Nanobody variants against a bacterial DUF5615 domain-containing protein

The surface covered by the nanobody lay along the C-terminal strand of a bacterial DUF5615 domain-containing protein and extended onto the neighboring helices and loops. It combined nonpolar side chains with polar and charged ones. All structures and binding outcomes described here were computed from models of the complex, and none was measured.

Target sequence: MKLLLDENLSPKLPNRLSDLFPNSLHVRDVGMKATIDPIVWDYAKDNDLMIVSKDADMHDLSLVFGNPPKVIWFRLGNCSTLEIENLLRREFSAIKLFYEDENLSLLALS

Starting nanobody sequence: DVQLVESGGGLVQPGGSLRLSCAASGFALSDYAAGWFRQAPGKEREFIGSISPDGVIRFYAVSEKGRFTISRDNSKNTLYLQMNSLRPEDTAVYYCAAGTFEDYNFVPDYWGQGTLVTVSS

Predicted starting complex, target first:
Amino acid sequence: MKLLLDENLSPKLPNRLSDLFPNSLHVRDVGMKATIDPIVWDYAKDNDLMIVSKDADMHDLSLVFGNPPKVIWFRLGNCSTLEIENLLRREFSAIKLFYEDENLSLLALS
Amino acid sequence: DVQLVESGGGLVQPGGSLRLSCAASGFALSDYAAGWFRQAPGKEREFIGSISPDGVIRFYAVSEKGRFTISRDNSKNTLYLQMNSLRPEDTAVYYCAAGTFEDYNFVPDYWGQGTLVTVSS
């Protein structure tokens, strides 16, 4: 399972998570600026990446751009990079089942 | 007497919003995962989404496409479905359910009677 971390998350997260989510990327790693950009969503779809974001409008963006790609949305308010890392590790089994289920499009974690 | 009772259904215009409630009685909803389903006339029942007992994990189906929000208030023993940007294809009987997550699959054990939502101009 591969993640694409949005611009509001630490670009260090792909390396920190490489044991559970190998080959994950940050939008900066692919020369992109923001998840509102349709090119970012097409890239995620074409490369089997799940978008990870804490952006409050993820429901609206997922509606516009569709599934795939799947979206993991953090509803934590202000949170540290360590908190985001720990939540992704804690919920790895839920994320795996989410990835494998063709009928699901959005996983909200809080 | 274990019971789930949906309310808040009715007639709404396209683009409108509704908030459905599901009140549990005879058991503590906080012990269960919960979810919403709907069934349009002549169609199979469709999963909308589910929520963990503590509300930390929520799954949403592809078909709802970001317009619906599932929440719970365990102090009121109640499950909610906030529906926004409603369209005629959302017309259905809406059911709440309580059950378990078995390997993060929502497995309903108890069902409500349903509440009708009609989206029409």
């Amino acid at each position: 399972m591969k993640l694409l971390l949005d611009e509001n998350l630490s670009p260090k997260l792909p390396n920190r998570l490489s044991d559970l989510f190998p080959n994950s990327l940050h939008v900066r790693d692919v020369g992109m600026k923001a998840t509102i950009d349709p090119i970012v969503w097409d890239y995620a779809k074409d490369n089997d990446l799940m978008i990870v974001s804490k952006d409050a409008d993820m429901h609206d963006l997922s509606l516009v751009f569709g599934n795939p790609p799947k979206v993991i949305w953090f509803r934590l308010g202000n949170c540290s990079t360590l908190e985001i890392e720990n939540l992704l590790r804690r919920e790895f089994s839920a994320i795996k089942l989410f990835y494998e289920d063709e009928n699901l499009s959005l996983l909200a974690l809080s | 007497d274990v019971q789930l009772v949906e309310s808040g259904g009715g007639l709404v215009q396209p683009g409108g919003s509704l908030r459905l409630s599901c009140a549990a009685s005879g058991f503590a909803l906080s012990d269960y995962a919960a979810g919403w389903f709907r069934q349009a006339p002549g169609k199979e029942r469709e999963f909308i989404g589910s929520i963990s007992p503590d509300g930390v994990i929520r799954f949403y189906a592809v078909s709802e496409k970001g317009r619906f929000t599932i929440s719970r208030d365990n102090s009121k023993n109640t499950l909610y479905l906030q529906m926004n940007s409603l369209r005629p294809e959302d017309t259905a009987v809406y059911y709440c359910a309580a059950g378990t997550f078995e390997d993060y699959n929502f497995v309903p054990d108890y069902w409500g009677q349903g509440t009708l939502v009609t989206v029409s101009s």

Residues were numbered sequentially along each chain, without an antibody numbering scheme. Each variant carried one edit to the binder and was compared with the current lead, initially the starting design.

The first edit, Arg58Tyr, replaced a charged CDR2 residue with an aromatic one. The arginine's contacts were unknown because the starting design could not be placed reliably on the target. The binder bearing Arg58Tyr was predicted to engage the target less tightly than the current lead. Its placement was also uncertain, so no contact explained the result.

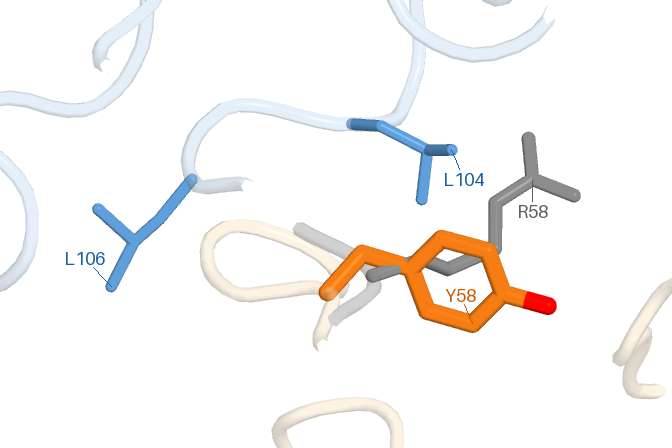
Arg58Tyr near target Leu104 and Leu106, with the old binder laid onto the new pose and, as in all close-ups, the old side chain gray, the new one orange and target residues blue. Dashes in these pictures mark polar contacts in a single prediction; the text counts only contacts that most of the models share.

Phe59Lys put a flexible cation in place of the adjacent CDR2 ring, whose partners were likewise undefined. This variant was expected to bind less avidly than the current lead. It gave no dependable geometry to interpret.

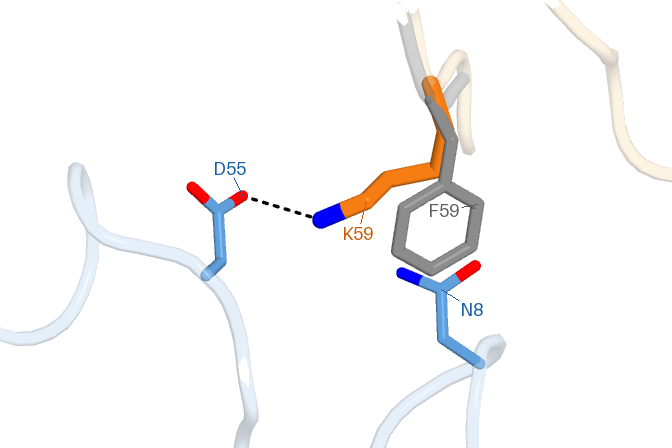
Phe59Lys near target Asn8 and Asp55, with the old binder laid onto the new pose.

In CDR3, Tyr104Gly removed a side chain that had no assignable contacts. Predicted affinity following the edit turned out lower. Lost aromatic surface or a more flexible loop could have contributed, but the complex remained unresolved.

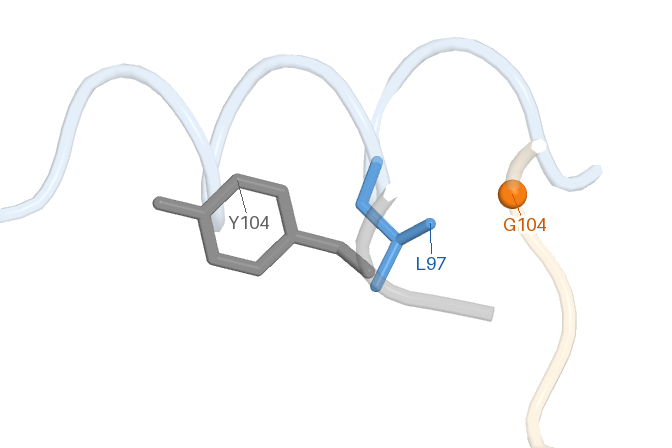
Tyr104Gly near target Leu97, with the old binder laid onto the new pose.

Phe59Val exchanged the CDR2 phenylalanine for a smaller, branched hydrophobic residue. With this edit, computed affinity slipped. The pose was again doubtful, although the result suggested that nonpolar character alone was insufficient here.

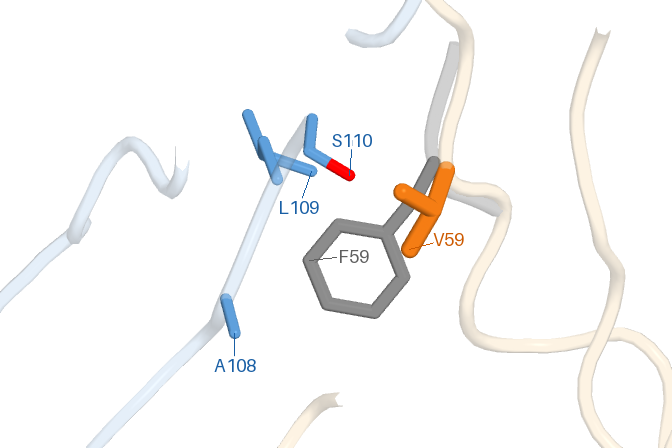
Phe59Val near target Ala108, Leu109 and Ser110, with the old binder laid onto the new pose.

Tyr104Ser kept a hydroxyl at the CDR3 position while removing the ring. The predicted effect on binding was unfavorable. No contacts could be trusted, but a short polar side chain apparently could not stand in for tyrosine.

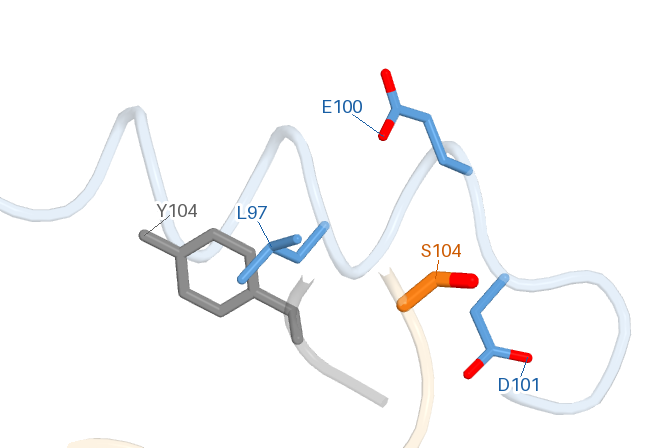
Tyr104Ser near target Leu97, Glu100 and Asp101, with the old binder laid onto the new pose.

Tyr104Trp installed a larger ring system at the same position. This binder was modeled as engaging the target less tightly than the current lead. Its orientation stayed uncertain, and the three substitutions together hinted at a preference for tyrosine's particular size and shape.

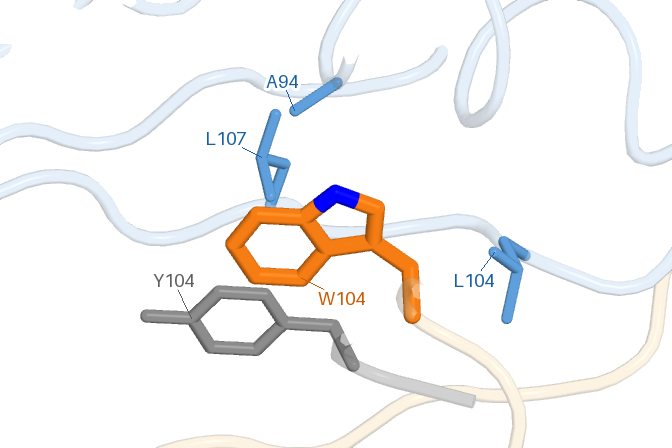
Tyr104Trp near target Ala94, Leu104 and Leu107, with the old binder laid onto the new pose.

Val56Ser replaced a branched, nonpolar CDR2 residue of unknown contacts with a small polar one. The variant was predicted to bind far more avidly than the starting design and became the current lead. The complex was now well defined, with a main-chain hydrogen bond between binder Ser56 and target Ser110. Since valine has the same backbone groups, its side chain may have hindered the local fit or suited this polar chain end poorly.

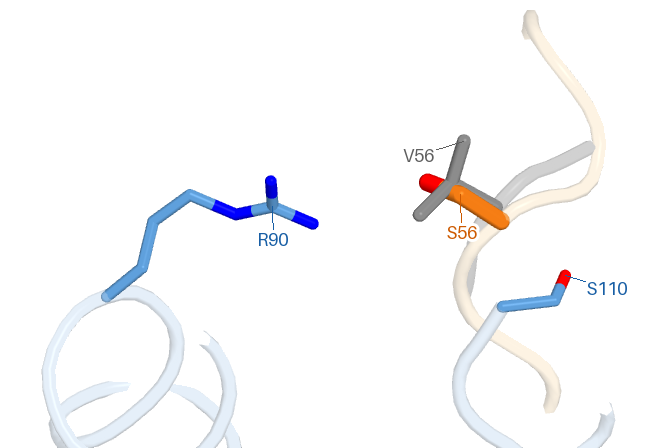
Val56Ser with target Arg90 and Ser110.

With Ser56 carried forward, Ile57Lys altered a CDR2 residue that rested against target Glu91 and Leu109. Computed affinity turned out far lower. The binder no longer had a reliable placement. Although lysine could in principle pair with the glutamate, compact nonpolar packing probably mattered more.

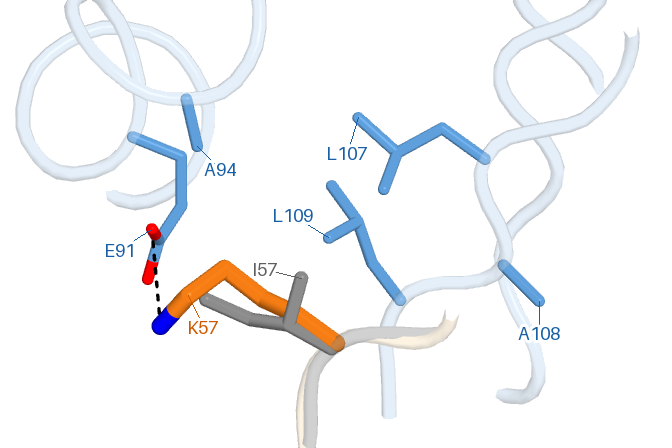
Ile57Lys with target Glu91, Ala94, Leu107, Ala108 and Leu109.

Phe59Val was then made in the Ser56 background, where the ring lay among target Leu97, Phe98, Leu104 and Leu107. Modeled affinity fell with this edit. Of that cluster, valine reached only Leu104. Elsewhere, binder Asp103 and Tyr104 gained contact with target Leu97 and Leu107, respectively, while binder Ile57 and Arg58 lost packing against target Glu91 and Ala108. Valine appeared too short to span the hydrophobic patch.

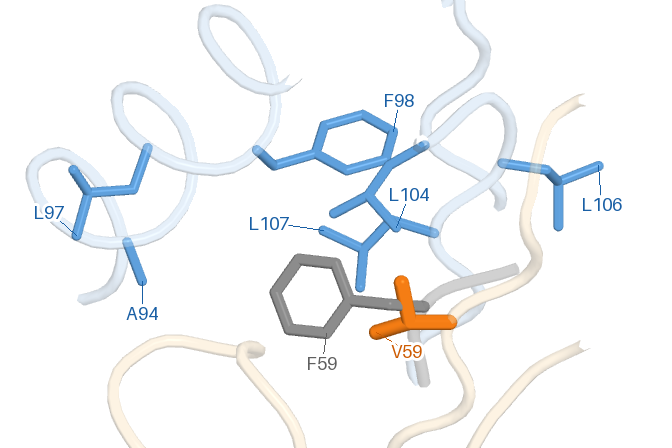
Phe59Val with target Leu97, Phe98, Leu104 and Leu107.

Tyr104Gly was also repeated in this background, where the tyrosine leaned on Ser93, Ala94 and Leu97 of a target helix. The edit was strongly unfavorable for predicted binding. No trustworthy pose remained, consistent with the ring helping to hold CDR3 against that helix.

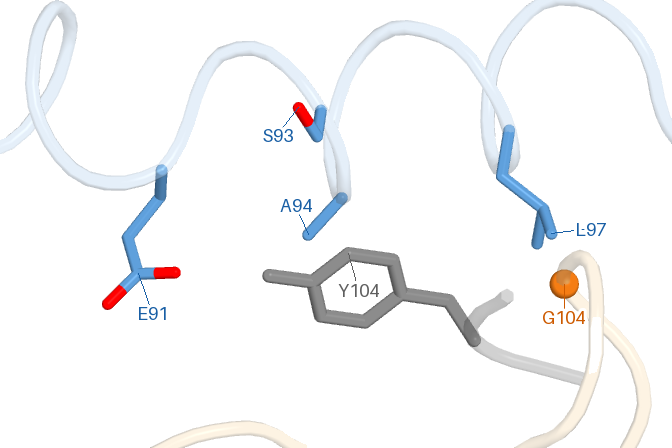
Tyr104Gly with target Glu91, Ser93, Ala94 and Leu97, with the variant laid onto the earlier design's pose.

Gly55Tyr added a large side chain at a CDR2 position that only grazed target Ser110. The resulting binder was expected to engage the target far less tightly than the current lead. It could not be positioned with confidence. The loop may have needed a backbone conformation accessible mainly to glycine, though no contacts established this.

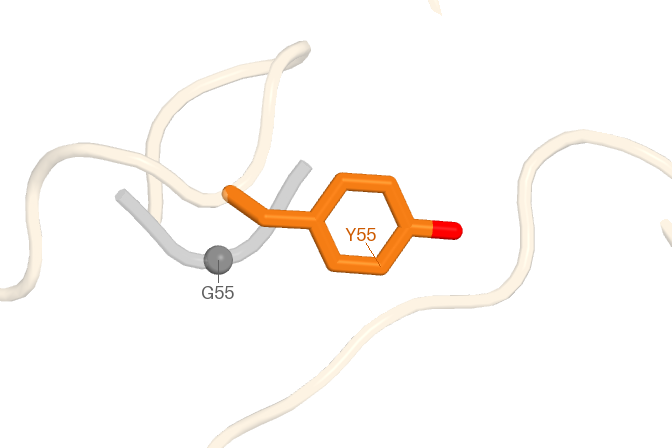
Gly55Tyr, with no target residue close enough to be drawn.

Ser56His changed the residue whose backbone was hydrogen-bonded to that of target Ser110. The variant was predicted to bind more avidly and became the current lead. Histidine kept the main-chain bond, lay against target Ser110 and formed further hydrogen bonds with it, while binder Thr69 lost its bond to target His59. Polar like serine and lacking valine's branch next to the backbone, histidine plausibly benefited from its longer reach.

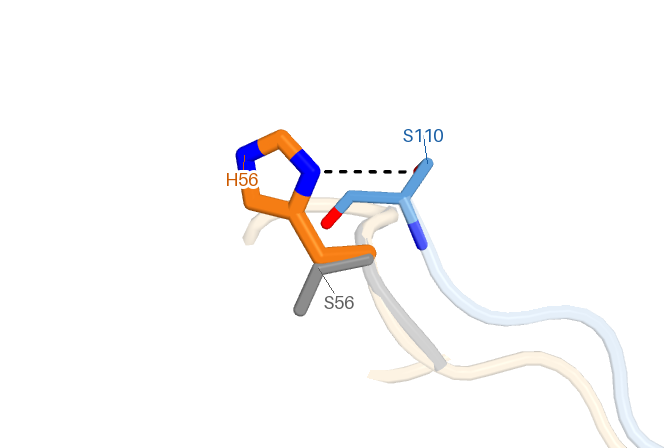
Ser56His with target Ser110.

In the His56 background, Ile57Val shortened the side chain touching target Glu91 and Leu109. Predicted affinity was essentially unchanged, and isoleucine was retained. Valine touched the same residues, suggesting that a slightly smaller branched hydrophobic group was sufficient.

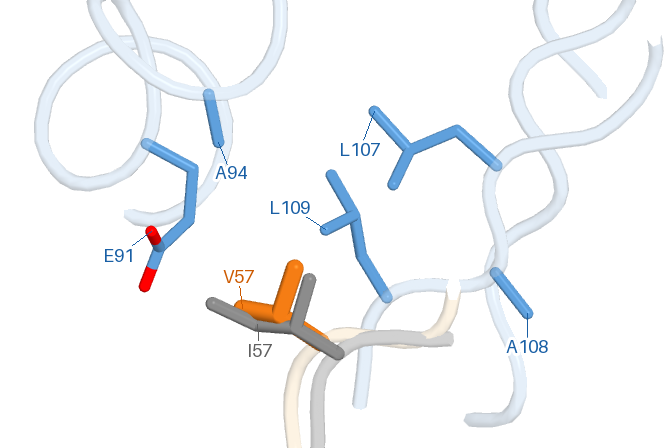
Ile57Val with target Glu91, Ala94, Leu107, Ala108 and Leu109.

Arg58Ile replaced an arginine that shared a backbone hydrogen bond with target Ala108 and sat near the likewise positive target Arg75. Computed affinity climbed, and this variant became the current lead. Isoleucine preserved the backbone bond and settled against target Ala108. The backbone of binder Gly55 gained a hydrogen bond to target Arg75, and binder Tyr60 and Thr69 engaged target His59, although binder His56 lost a bond to the backbone of target Ser110. Relief of repulsion and better packing probably both helped. Tyrosine had also removed the charge yet lowered predicted affinity in the starting design, so shape or background seemed to matter too.

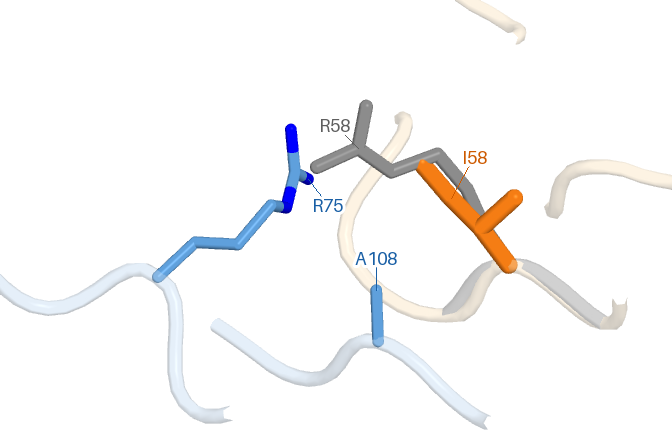
Arg58Ile with target Arg75 and Ala108.

With His56 and Ile58 in place, Phe59Val again replaced the ring contacting target Leu97, Phe98, Leu104 and Leu107. Its modeled effect on binding was unfavorable. Valine kept only the contact with target Leu104. New hydrogen bonds to target Ser105 and Ser110 appeared elsewhere, while contacts with target Arg75, Glu91 and Ser93 were lost. The neighboring edits apparently had not relieved the need for a large side chain here.

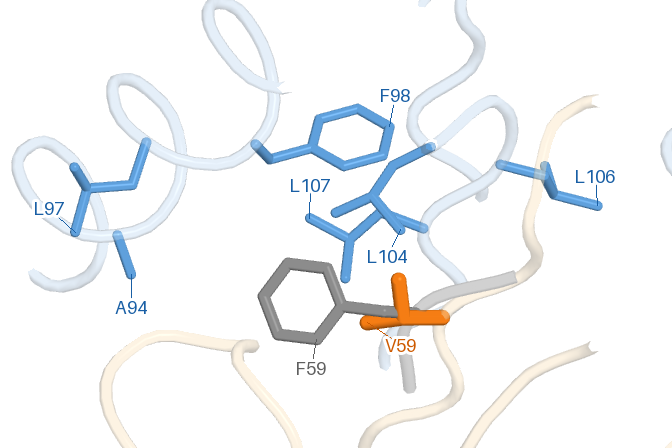
Phe59Val with target Ala94, Leu97, Phe98, Leu104, Leu106 and Leu107.

Ile57Asn introduced a polar amide where isoleucine met target Glu91 and Leu109. This binder was predicted to engage the target far less tightly than the current lead. Asparagine hydrogen-bonded to target Glu91 but gave up the packing against target Leu109. In the framework, binder Val62 gained contact with target Asn67, while binder Arg67 lost contact with target Leu63 and binder Thr69 lost its bond to target His59. Taken with the lysine and valine results, this implied that a polar interaction could not replace the hydrophobic fit.

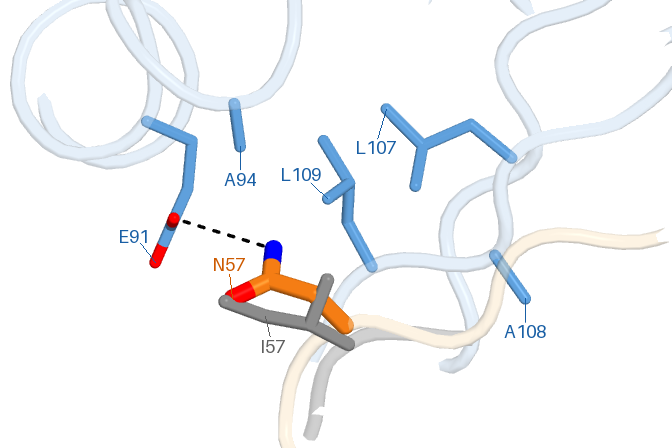
Ile57Asn with target Glu91, Ala94, Leu107, Ala108 and Leu109.

The best design overall carried Val56His, reached by way of serine, and Arg58Ile. It had a confidently modeled interface and was predicted to bind far better than the starting design.

Final nanobody sequence: DVQLVESGGGLVQPGGSLRLSCAASGFALSDYAAGWFRQAPGKEREFIGSISPDGHIIFYAVSEKGRFTISRDNSKNTLYLQMNSLRPEDTAVYYCAAGTFEDYNFVPDYWGQGTLVTVSS

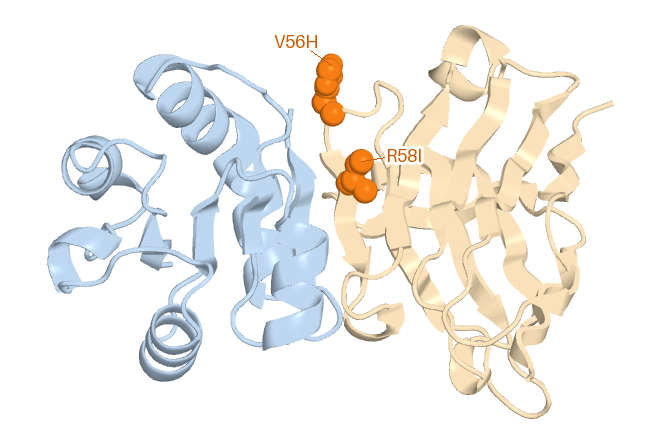
The whole final complex, with the target pale blue, the binder pale orange and the side chains from Val56His and Arg58Ile as orange spheres.

Overall, the predictions favored a binder whose CDR2 and adjoining framework paired with the backbone in and around the target's C-terminal strand. Binder His56 paired with target Ser110, binder Ile58 with target Ala108, binder Tyr60 with target Ser105 and Leu106, and binder Val62 with target Asn103. Binder Phe47 touched target Leu104, and binder residues 67 to 69 met target His59 and Leu63, although no framework position was varied.

The preferred binder residues were glycine at 55, a polar residue at 56 (best of all histidine), isoleucine or valine at 57, and an uncharged, branched isoleucine at 58. Phenylalanine at 59 covered the target's leucine-rich patch, and tyrosine at 104 covered the adjacent helix. The predictions disfavored a bulky ring at 55, valine at 56, charged or polar groups at 57, arginine or tyrosine at 58, and every replacement tried for binder Phe59 and Tyr104.